Engineer: We have an antibody Fv against a beta-lactamase-related domain-containing protein from Burkholderiaceae.

The target sequence, possibly a single domain, is: MKKRRISPEEFISKVNAELPRMPGYVHGMCVFLYPDGVDAAYASGYDVHPKSALTRGVVGYAASQVLFYFDVNPQISRVP

The starting design is: VH: EVQLVQSGPELKKPGASVKVSCKASGYKLTLYGMNWVRQAPGQGLEWMGWIQTYTGEPTYADDFKGRFVFSLDTSVSTAYLQISSLKAEDTAVYYCERIMGRHNWGQGTLVTVSS VL: DIQVTQSPSSLSASVGDRVTITCITSTDIETNVNWYQQKPGKVPKLLISGTSNLEPGVPSRFSGSGSGTDFTLTISSLQPEDVATYYCLQNYGDTSTFGQGTKVEIK

The predicted pose of the binder on its target:
Amino acid sequence: MKKRRISPEEFISKVNAELPRMPGYVHGMCVFLYPDGVDAAYASGYDVHPKSALTRGVVGYAASQVLFYFDVNPQISRVP
Amino acid sequence: EVQLVQSGPELKKPGASVKVSCKASGYKLTLYGMNWVRQAPGQGLEWMGWIQTYTGEPTYADDFKGRFVFSLDTSVSTAYLQISSLKAEDTAVYYCERIMGRHNWGQGTLVTVSS
Amino acid sequence: DIQVTQSPSSLSASVGDRVTITCITSTDIETNVNWYQQKPGKVPKLLISGTSNLEPGVPSRFSGSGSGTDFTLTISSLQPEDVATYYCLQNYGDTSTFGQGTKVEIK
Repeated sequence: MKKRRISPEEFISKVNAELPRMPGYVHGMCVFLYPDGVDAAYASGYDVHPKSALTRGVVGYAASQVLFYFDVNPQISRVP
Repeated sequence: EVQLVQSGPELKKPGASVKVSCKASGYKLTLYGMNWVRQAPGQGLEWMGWIQTYTGEPTYADDFKGRFVFSLDTSVSTAYLQISSLKAEDTAVYYCERIMGRHNWGQGTLVTVSS
Repeated sequence: DIQVTQSPSSLSASVGDRVTITCITSTDIETNVNWYQQKPGKVPKLLISGTSNLEPGVPSRFSGSGSGTDFTLTISSLQPEDVATYYCLQNYGDTSTFGQGTKVEIK
């Protein structure tokens, strides 16, 4: 199965669009290119807001939904 | 540098309409959602709702269901708040706020409604 | 929508004092509270997210605590630059609600 390629910016957009549908979502949960305010070309990864185990879990569901259908190029990971 | 620049102040009569713009620069508008917040003169903050900027789907607080409409024009990187059937009680500063970002409030737009 | 009651509505304290601001919500919202600071004539600024997570650049004298329905913002040693109105925001579910605000002044 050939997955469509998307940019890191498109990945952020799609994950943030999926988040409201995920179990445990509360308003204001999001992913962002890390460090905040950086161009995608210089992002070291993405992070979650607010920083909590709950947010990371909910984001995990949303990110998995997007990654099932899309490959992100260049590769981007959640920062530790 | 990320900026949210809002349209200028508006003076309106009751019953008119207004459309406040919030132009995003320094990032792609569709990355992050946009809150709308108002503050009447001398009063506290009121959360009005938000718009998912990738899908265009708005969510409104109970008190703002009806006359208030959030919208987007992604071709000009701009979010909009439209208020119809203006009332004197709508006199306030209206802010856009990007959901993610500690420095990403618009400067505010004063809407004054007087007869 | 969830109701949020903030107390006190105003307070006056001396430099160096410990200041405590409280928010009470109408229902259990777990830890879903943000705190904002608005200095006179300025746009609001996020200080704390998720009850206790200090935003980058916010002085360590600010802290947040609580869970369920009772939440607290604490300024451990009030400074002149902390003169502002402080707001809590509940983030539970698909909508948010600001508290009424607490105006903090120096004696």

How does it sit?

Analyst: All structures here, and all verdicts on binding, are computed rather than measured. Numbering runs sequentially along each chain. VH L31, Y32, Q52 and Y54 lie along the target's helix from E9 to A17. VH N35, W47 and W50 gather around the target's loop residue H27, while CDR-H3 reaches its strand residues C30, F32 and H49 and the loop residue D36. VL touches the target's V26 and H27.

Engineer: Does VH Q52L improve affinity?

Analyst: No, predicted affinity drops sharply. This CDR-H2 glutamine hydrogen-bonds to the backbone of the target's N16 and rests against A17. Leucine's side chain cannot make that bond, which may be why no reliable pose emerges.

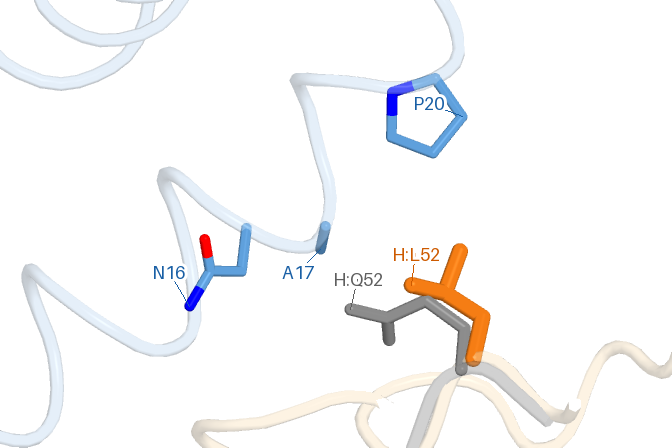
VH Q52L laid onto the earlier pose near target N16, A17 and P20, with the old side chain gray, the new one orange and target residues blue. Throughout, dashed lines are the polar contacts of just the one model drawn; the text counts only contacts that most of the models share.

Engineer: How does VH G101N compare with the starting design?

Analyst: It outperforms it in the predictions and becomes the working design. The CDR-H3 glycine only grazes the target's D36, whereas asparagine settles against H49, a contact VH M100 gives up. A small polar side chain may suit that histidine better.

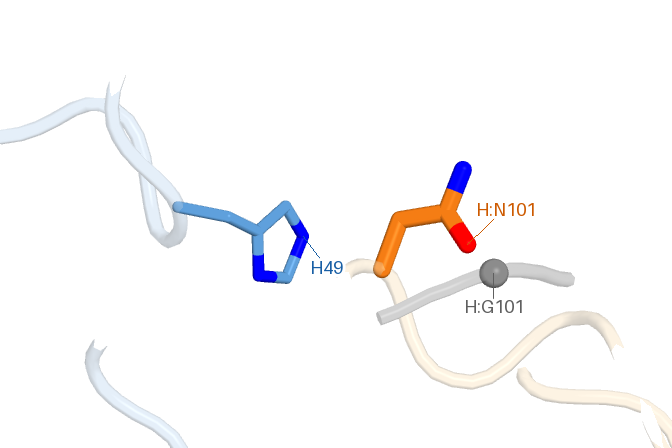
VH G101N beside target H49, with the old binder laid onto the new pose.

Engineer: With VH Q52R+N104G, does the binder become less sticky?

Analyst: Yes, it is predicted to be far less sticky, with no dependable pose. VH N104 in CDR-H3 has no lasting target contact. Arginine may be too long for glutamine's bond to the target's N16, though the glycine could also unsettle its loop.

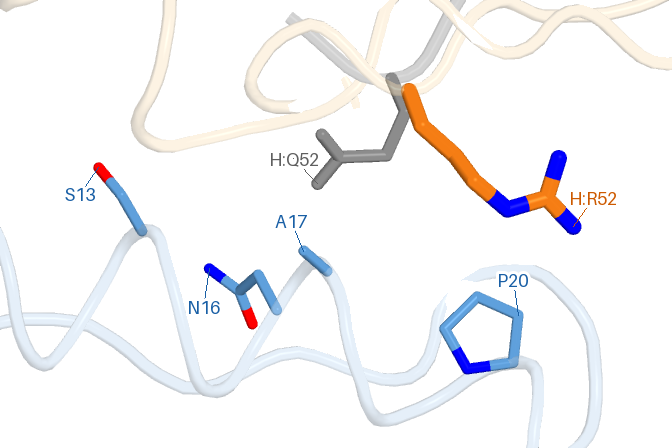
VH Q52R near target S13, N16, A17 and P20.

Engineer: Does VH Y32T+Q52H help or hurt?

Analyst: It hurts badly in the model, leaving the placement uncertain. VH Y32 in CDR-H1 lies against the target's I12 and F32 and hydrogen-bonds to the backbone of L33. Threonine is much shorter, and histidine alters the group facing N16, so either could be responsible.

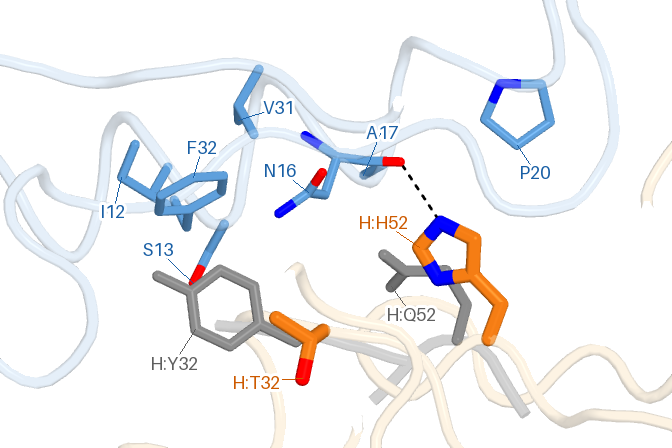
VH Y32T+Q52H near target I12, N16, A17 and F32.

Engineer: Assess whether VH Y54N damages binding.

Analyst: It does; predicted binding suffers greatly. The CDR-H2 tyrosine covers the target's E10, S13, K14 and A17, hydrogen-bonding to E10 and K14. Asparagine manages only A17 and a bond to the S13 backbone, and VH Q52 loses its contacts. VH K28 gains a salt bridge to target E9 and VL S49 meets P50, but these apparently cannot replace the ring's coverage.

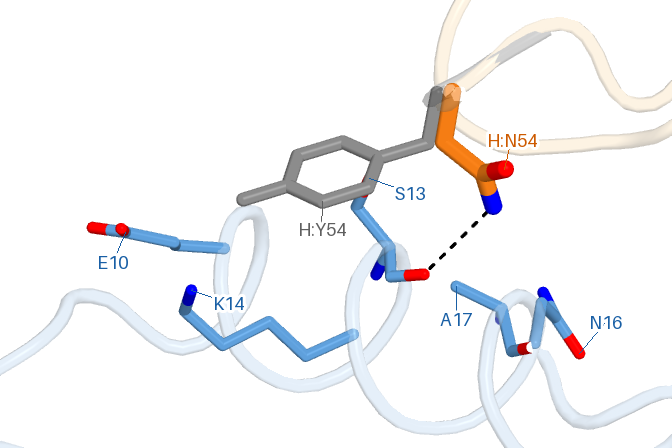
VH Y54N near target E10, S13, K14 and A17.

Engineer: Is affinity improved by VL E55I+Y92F?

Analyst: Yes, computed affinity improves, and both replacements enter the working design. VL 55 in CDR-L2 only brushes the target's H49 before and after, and VL 92 in CDR-L3 has no steady contact either way. Both become less polar, but the contacts don't explain the gain.

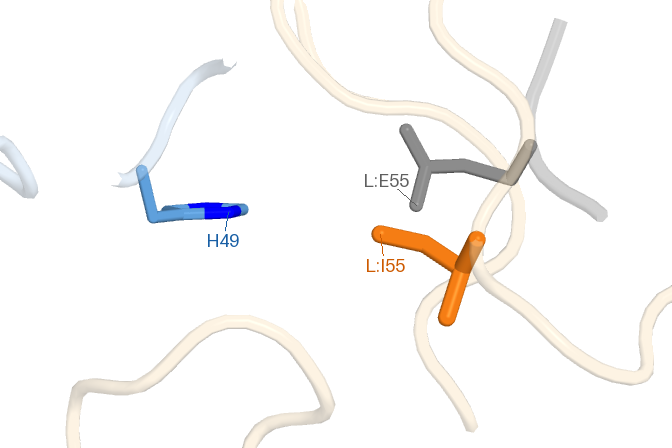
VL E55I beside target H49.

Engineer: How does VH G33D+N101G compare with the working design?

Analyst: It falls far short in the predictions, with no convincing pose. Reverting VH N101 removes a side chain now lying against the target's F32 and H49. VH G33 in CDR-H1 has no steady contact, but an aspartate there might crowd its neighbours. The two effects cannot be separated.

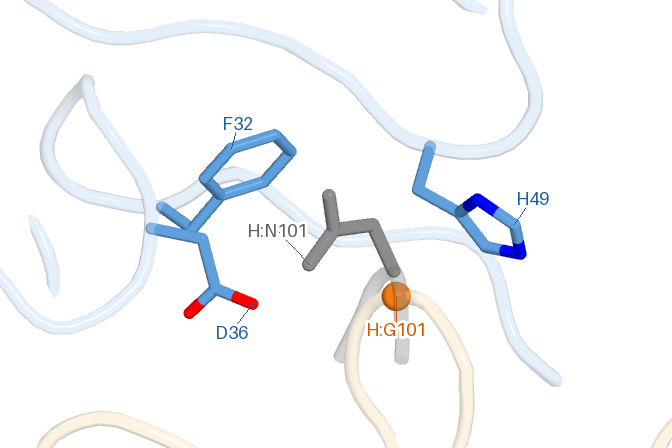
VH N101G near target F32, D36 and H49.

Engineer: Does VH Y32L make the binder less sticky?

Analyst: Yes, much less sticky by prediction, and no pose holds. Leucine is hydrophobic, but it lacks the flat ring that tyrosine sets against the target's I12 and F32, along with the hydroxyl. Greasiness alone seems insufficient.

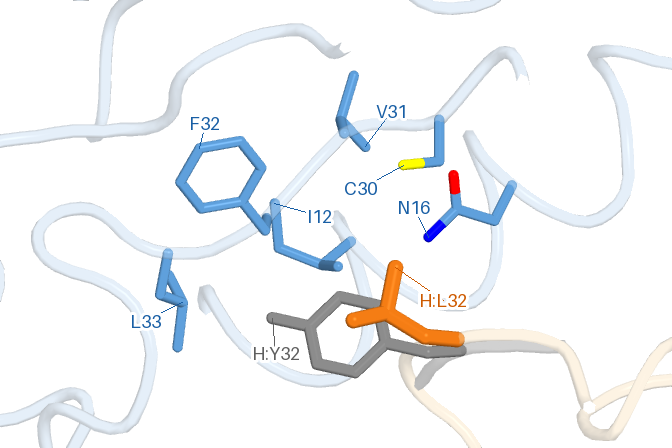
VH Y32L near target I12, F32 and L33.

Engineer: Is VH Y32E with VL I55D a help or a hindrance?

Analyst: A severe hindrance, as modelled, with the pose unresolved. Glutamate would put a charge against the target's nonpolar I12 and F32, which is plausibly costly. The aspartate replaces a residue only just reaching target H49, and its share is unknown.

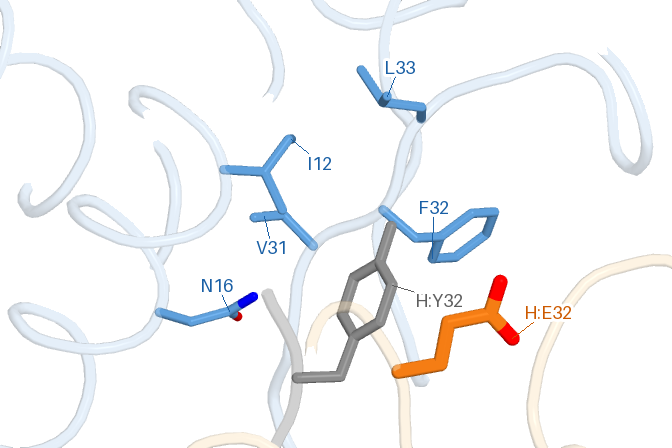
VH Y32E near target I12, F32 and L33.

Engineer: Is binding damaged by VH Y32R?

Analyst: It is; computed binding suffers heavily, and no trustworthy pose remains. Arginine has length and hydrogen-bond donors, and the target's D36 is nearby, but a flexible charged chain seems a poor substitute for a ring against I12 and F32.

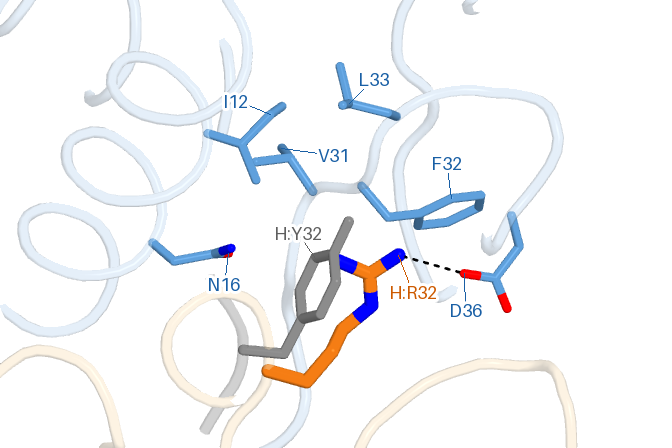
VH Y32R near target I12, F32, L33 and D36.

Engineer: Does VH M100N with VL T95P raise affinity?

Analyst: Yes, predicted affinity rises, and both are carried forward. The CDR-H3 methionine lies against the target's F32 and D36, while asparagine only skims C30 and H49. VH N101 gains a hydrogen bond to D36, and VH H103 gains one to H49. Three others disappear: VH Y32 to target L33, and both VH W50 and VL G93 to target H27. VL 95 makes no steady contact, though proline could stiffen CDR-L3. The new polar network may outweigh the losses, but neither replacement can take the credit alone.

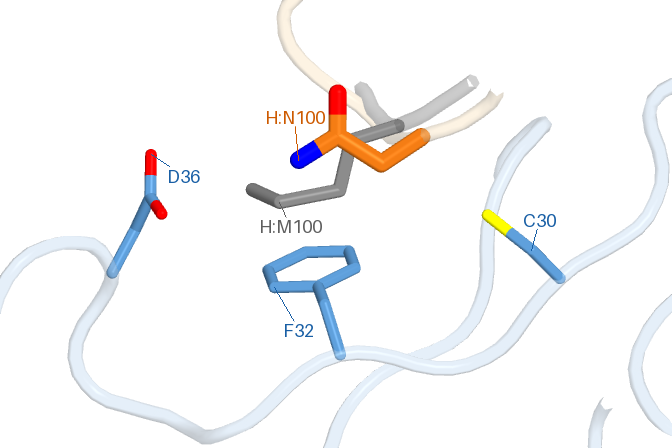
VH M100N near target C30, F32 and D36.

Engineer: Where does VH N100P+N101G stand against the working design?

Analyst: Far below it in the predictions, without a settled pose. VH N100 touches the target only lightly, but proline restricts the backbone. Glycine also removes VH N101's packing against the target's F32 and H49 and its bond to D36. Either could disrupt CDR-H3.

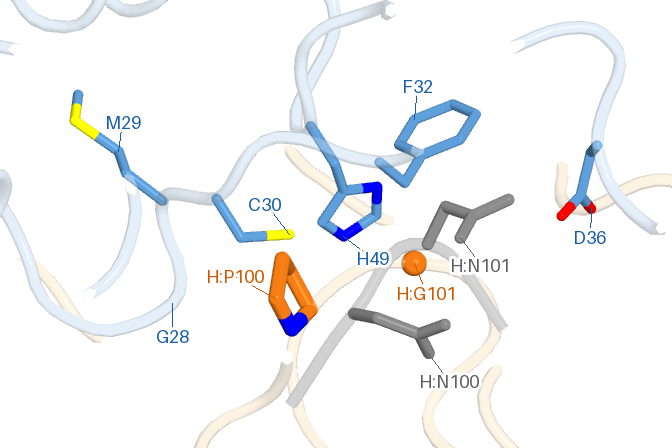
VH N100P+N101G laid onto the earlier pose near target C30, F32, D36 and H49.

Engineer: Is the binder less sticky with VH W50V and VL N91S?

Analyst: Yes, it is expected to be much less sticky. The CDR-H2 tryptophan spans the target's P20 and H27, but valine reaches only H27. VH Q52 also loses its contacts, and VH Y54 stops packing against target E10. In CDR-L3, serine keeps asparagine's packing and backbone bond with H27, so the missing ring is the likelier cause, though it isn't tested alone.

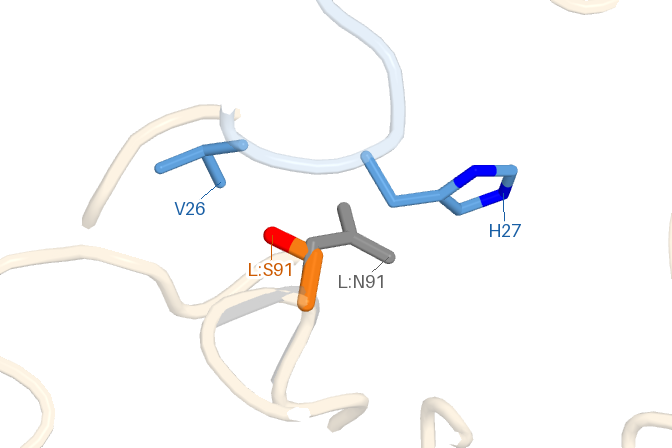
VL N91S beside target V26 and H27.

Engineer: Does VH I99F help or hurt?

Analyst: It hurts greatly in the calculation, and no credible pose is found. This CDR-H3 isoleucine fits against the target's G28. Packing on a glycine means sitting close to the backbone, probably with too little room for a phenyl ring.

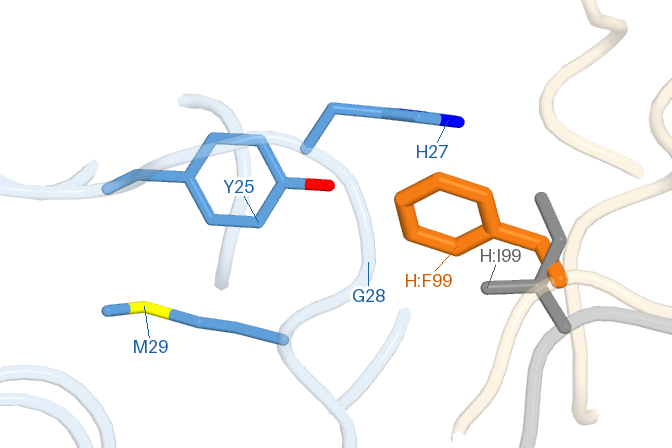
VH I99F laid onto the earlier pose near target Y25, H27, G28 and M29.

Engineer: Assess whether VL E30V+N53E damages binding.

Analyst: It doesn't; predicted binding is about stable, and the working design stays unchanged. In CDR-L1, valine loses glutamate's faint touch on the target's L54. In CDR-L2, the new glutamate keeps asparagine's bond to the target's K51 backbone and adds packing and a salt bridge with that lysine. VH N100 also gains a backbone bond to target H49. Water may weaken the salt bridge, or the replacements may offset each other.

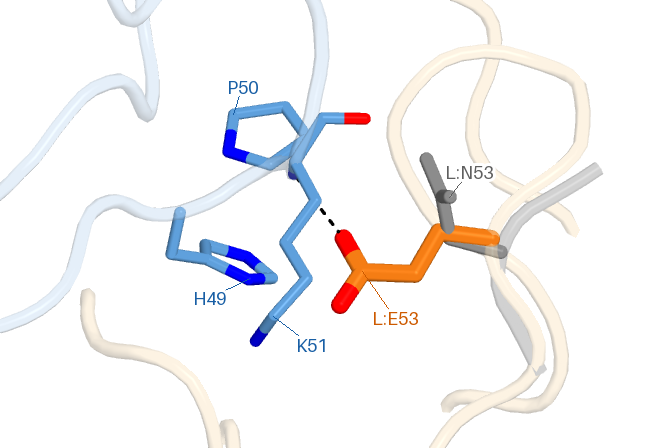
VL N53E near target H49, P50 and K51.

Engineer: Does affinity improve with VH N35A+I99P?

Analyst: No, modelled affinity drops steeply, and the pose becomes unreliable. Alanine cannot keep the hydrogen bond from VH N35 in CDR-H1 to the target's H27, and proline may bend CDR-H3 away from G28. Both affect the same target loop, so the cause is ambiguous.

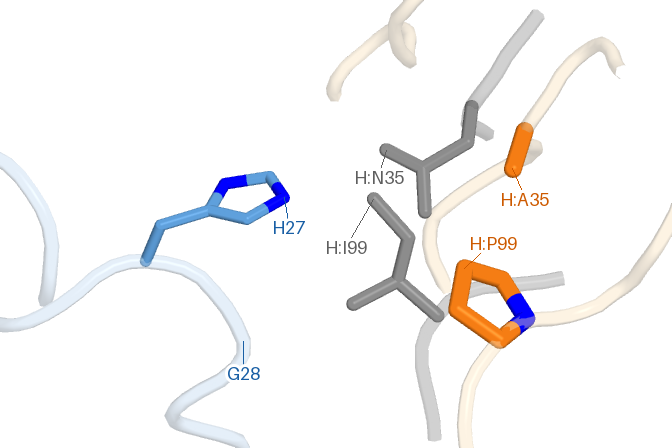
VH N35A+I99P beside target H27 and G28.

Engineer: How does VH Q52N measure up to the working design?

Analyst: It is predicted to fall far short, with no firm placement. Asparagine keeps the amide but is one carbon shorter. Taken with the leucine result, this suggests that meeting the target's N16 backbone and A17 takes both glutamine's polarity and its reach.

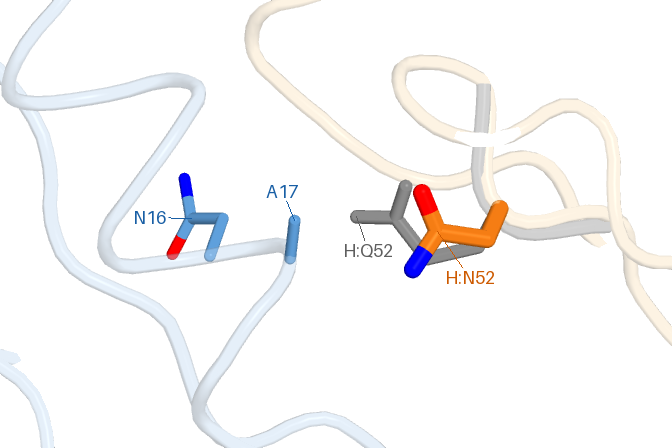
VH Q52N beside target N16 and A17.

Engineer: With VH Y32I, does the binder lose stickiness?

Analyst: Yes, a great deal by prediction, and the pose is again uncertain. In the working design, tyrosine packs against the target's I12 and F32 without its bond to L33. That points to the ring's size and shape as what branched isoleucine cannot supply.

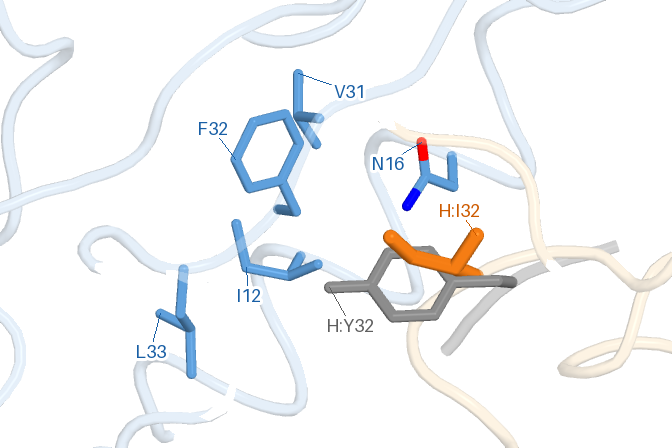
VH Y32I near target I12, F32 and L33.

Engineer: Which design comes out best?

Analyst: The one carrying VH M100N+G101N and VL E55I+Y92F+T95P. It is predicted to bind far better than the start, with a confidently modelled interface.

Its sequence is: VH: EVQLVQSGPELKKPGASVKVSCKASGYKLTLYGMNWVRQAPGQGLEWMGWIQTYTGEPTYADDFKGRFVFSLDTSVSTAYLQISSLKAEDTAVYYCERINNRHNWGQGTLVTVSS VL: DIQVTQSPSSLSASVGDRVTITCITSTDIETNVNWYQQKPGKVPKLLISGTSNLIPGVPSRFSGSGSGTDFTLTISSLQPEDVATYYCLQNFGDPSTFGQGTKVEIK

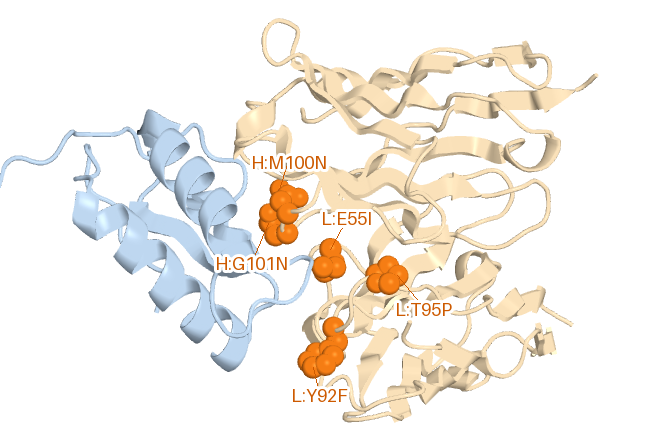
The whole final complex, with the target pale blue, the binder pale orange and side chains that differ from the start as orange spheres.

Engineer: What does this target want from a binder?

Analyst: The predictions favor tyrosine at VH 32 against the target's I12 and F32, tyrosine at VH 54 along its helix, and glutamine at VH 52 reaching the N16 backbone. Around the target's H27 and G28, they favor keeping isoleucine at VH 99 and, on evidence from paired replacements, tryptophan at VH 50 and asparagine at VH 35. Near the target's D36 and H49, polar CDR-H3 side chains fare well: VH N101 touches both, VH R102 forms a salt bridge with D36, and VH H103 bonds to H49.

They argue against replacing those rings with smaller or charged residues, shortening VH Q52 or removing its polarity, and enlarging VH I99. Variants putting proline at VH 99 or 100, or glycine back at VH 101, also fare poorly, though always alongside another replacement. The VL edge appears more tolerant, but extra contacts there do not guarantee better predicted binding.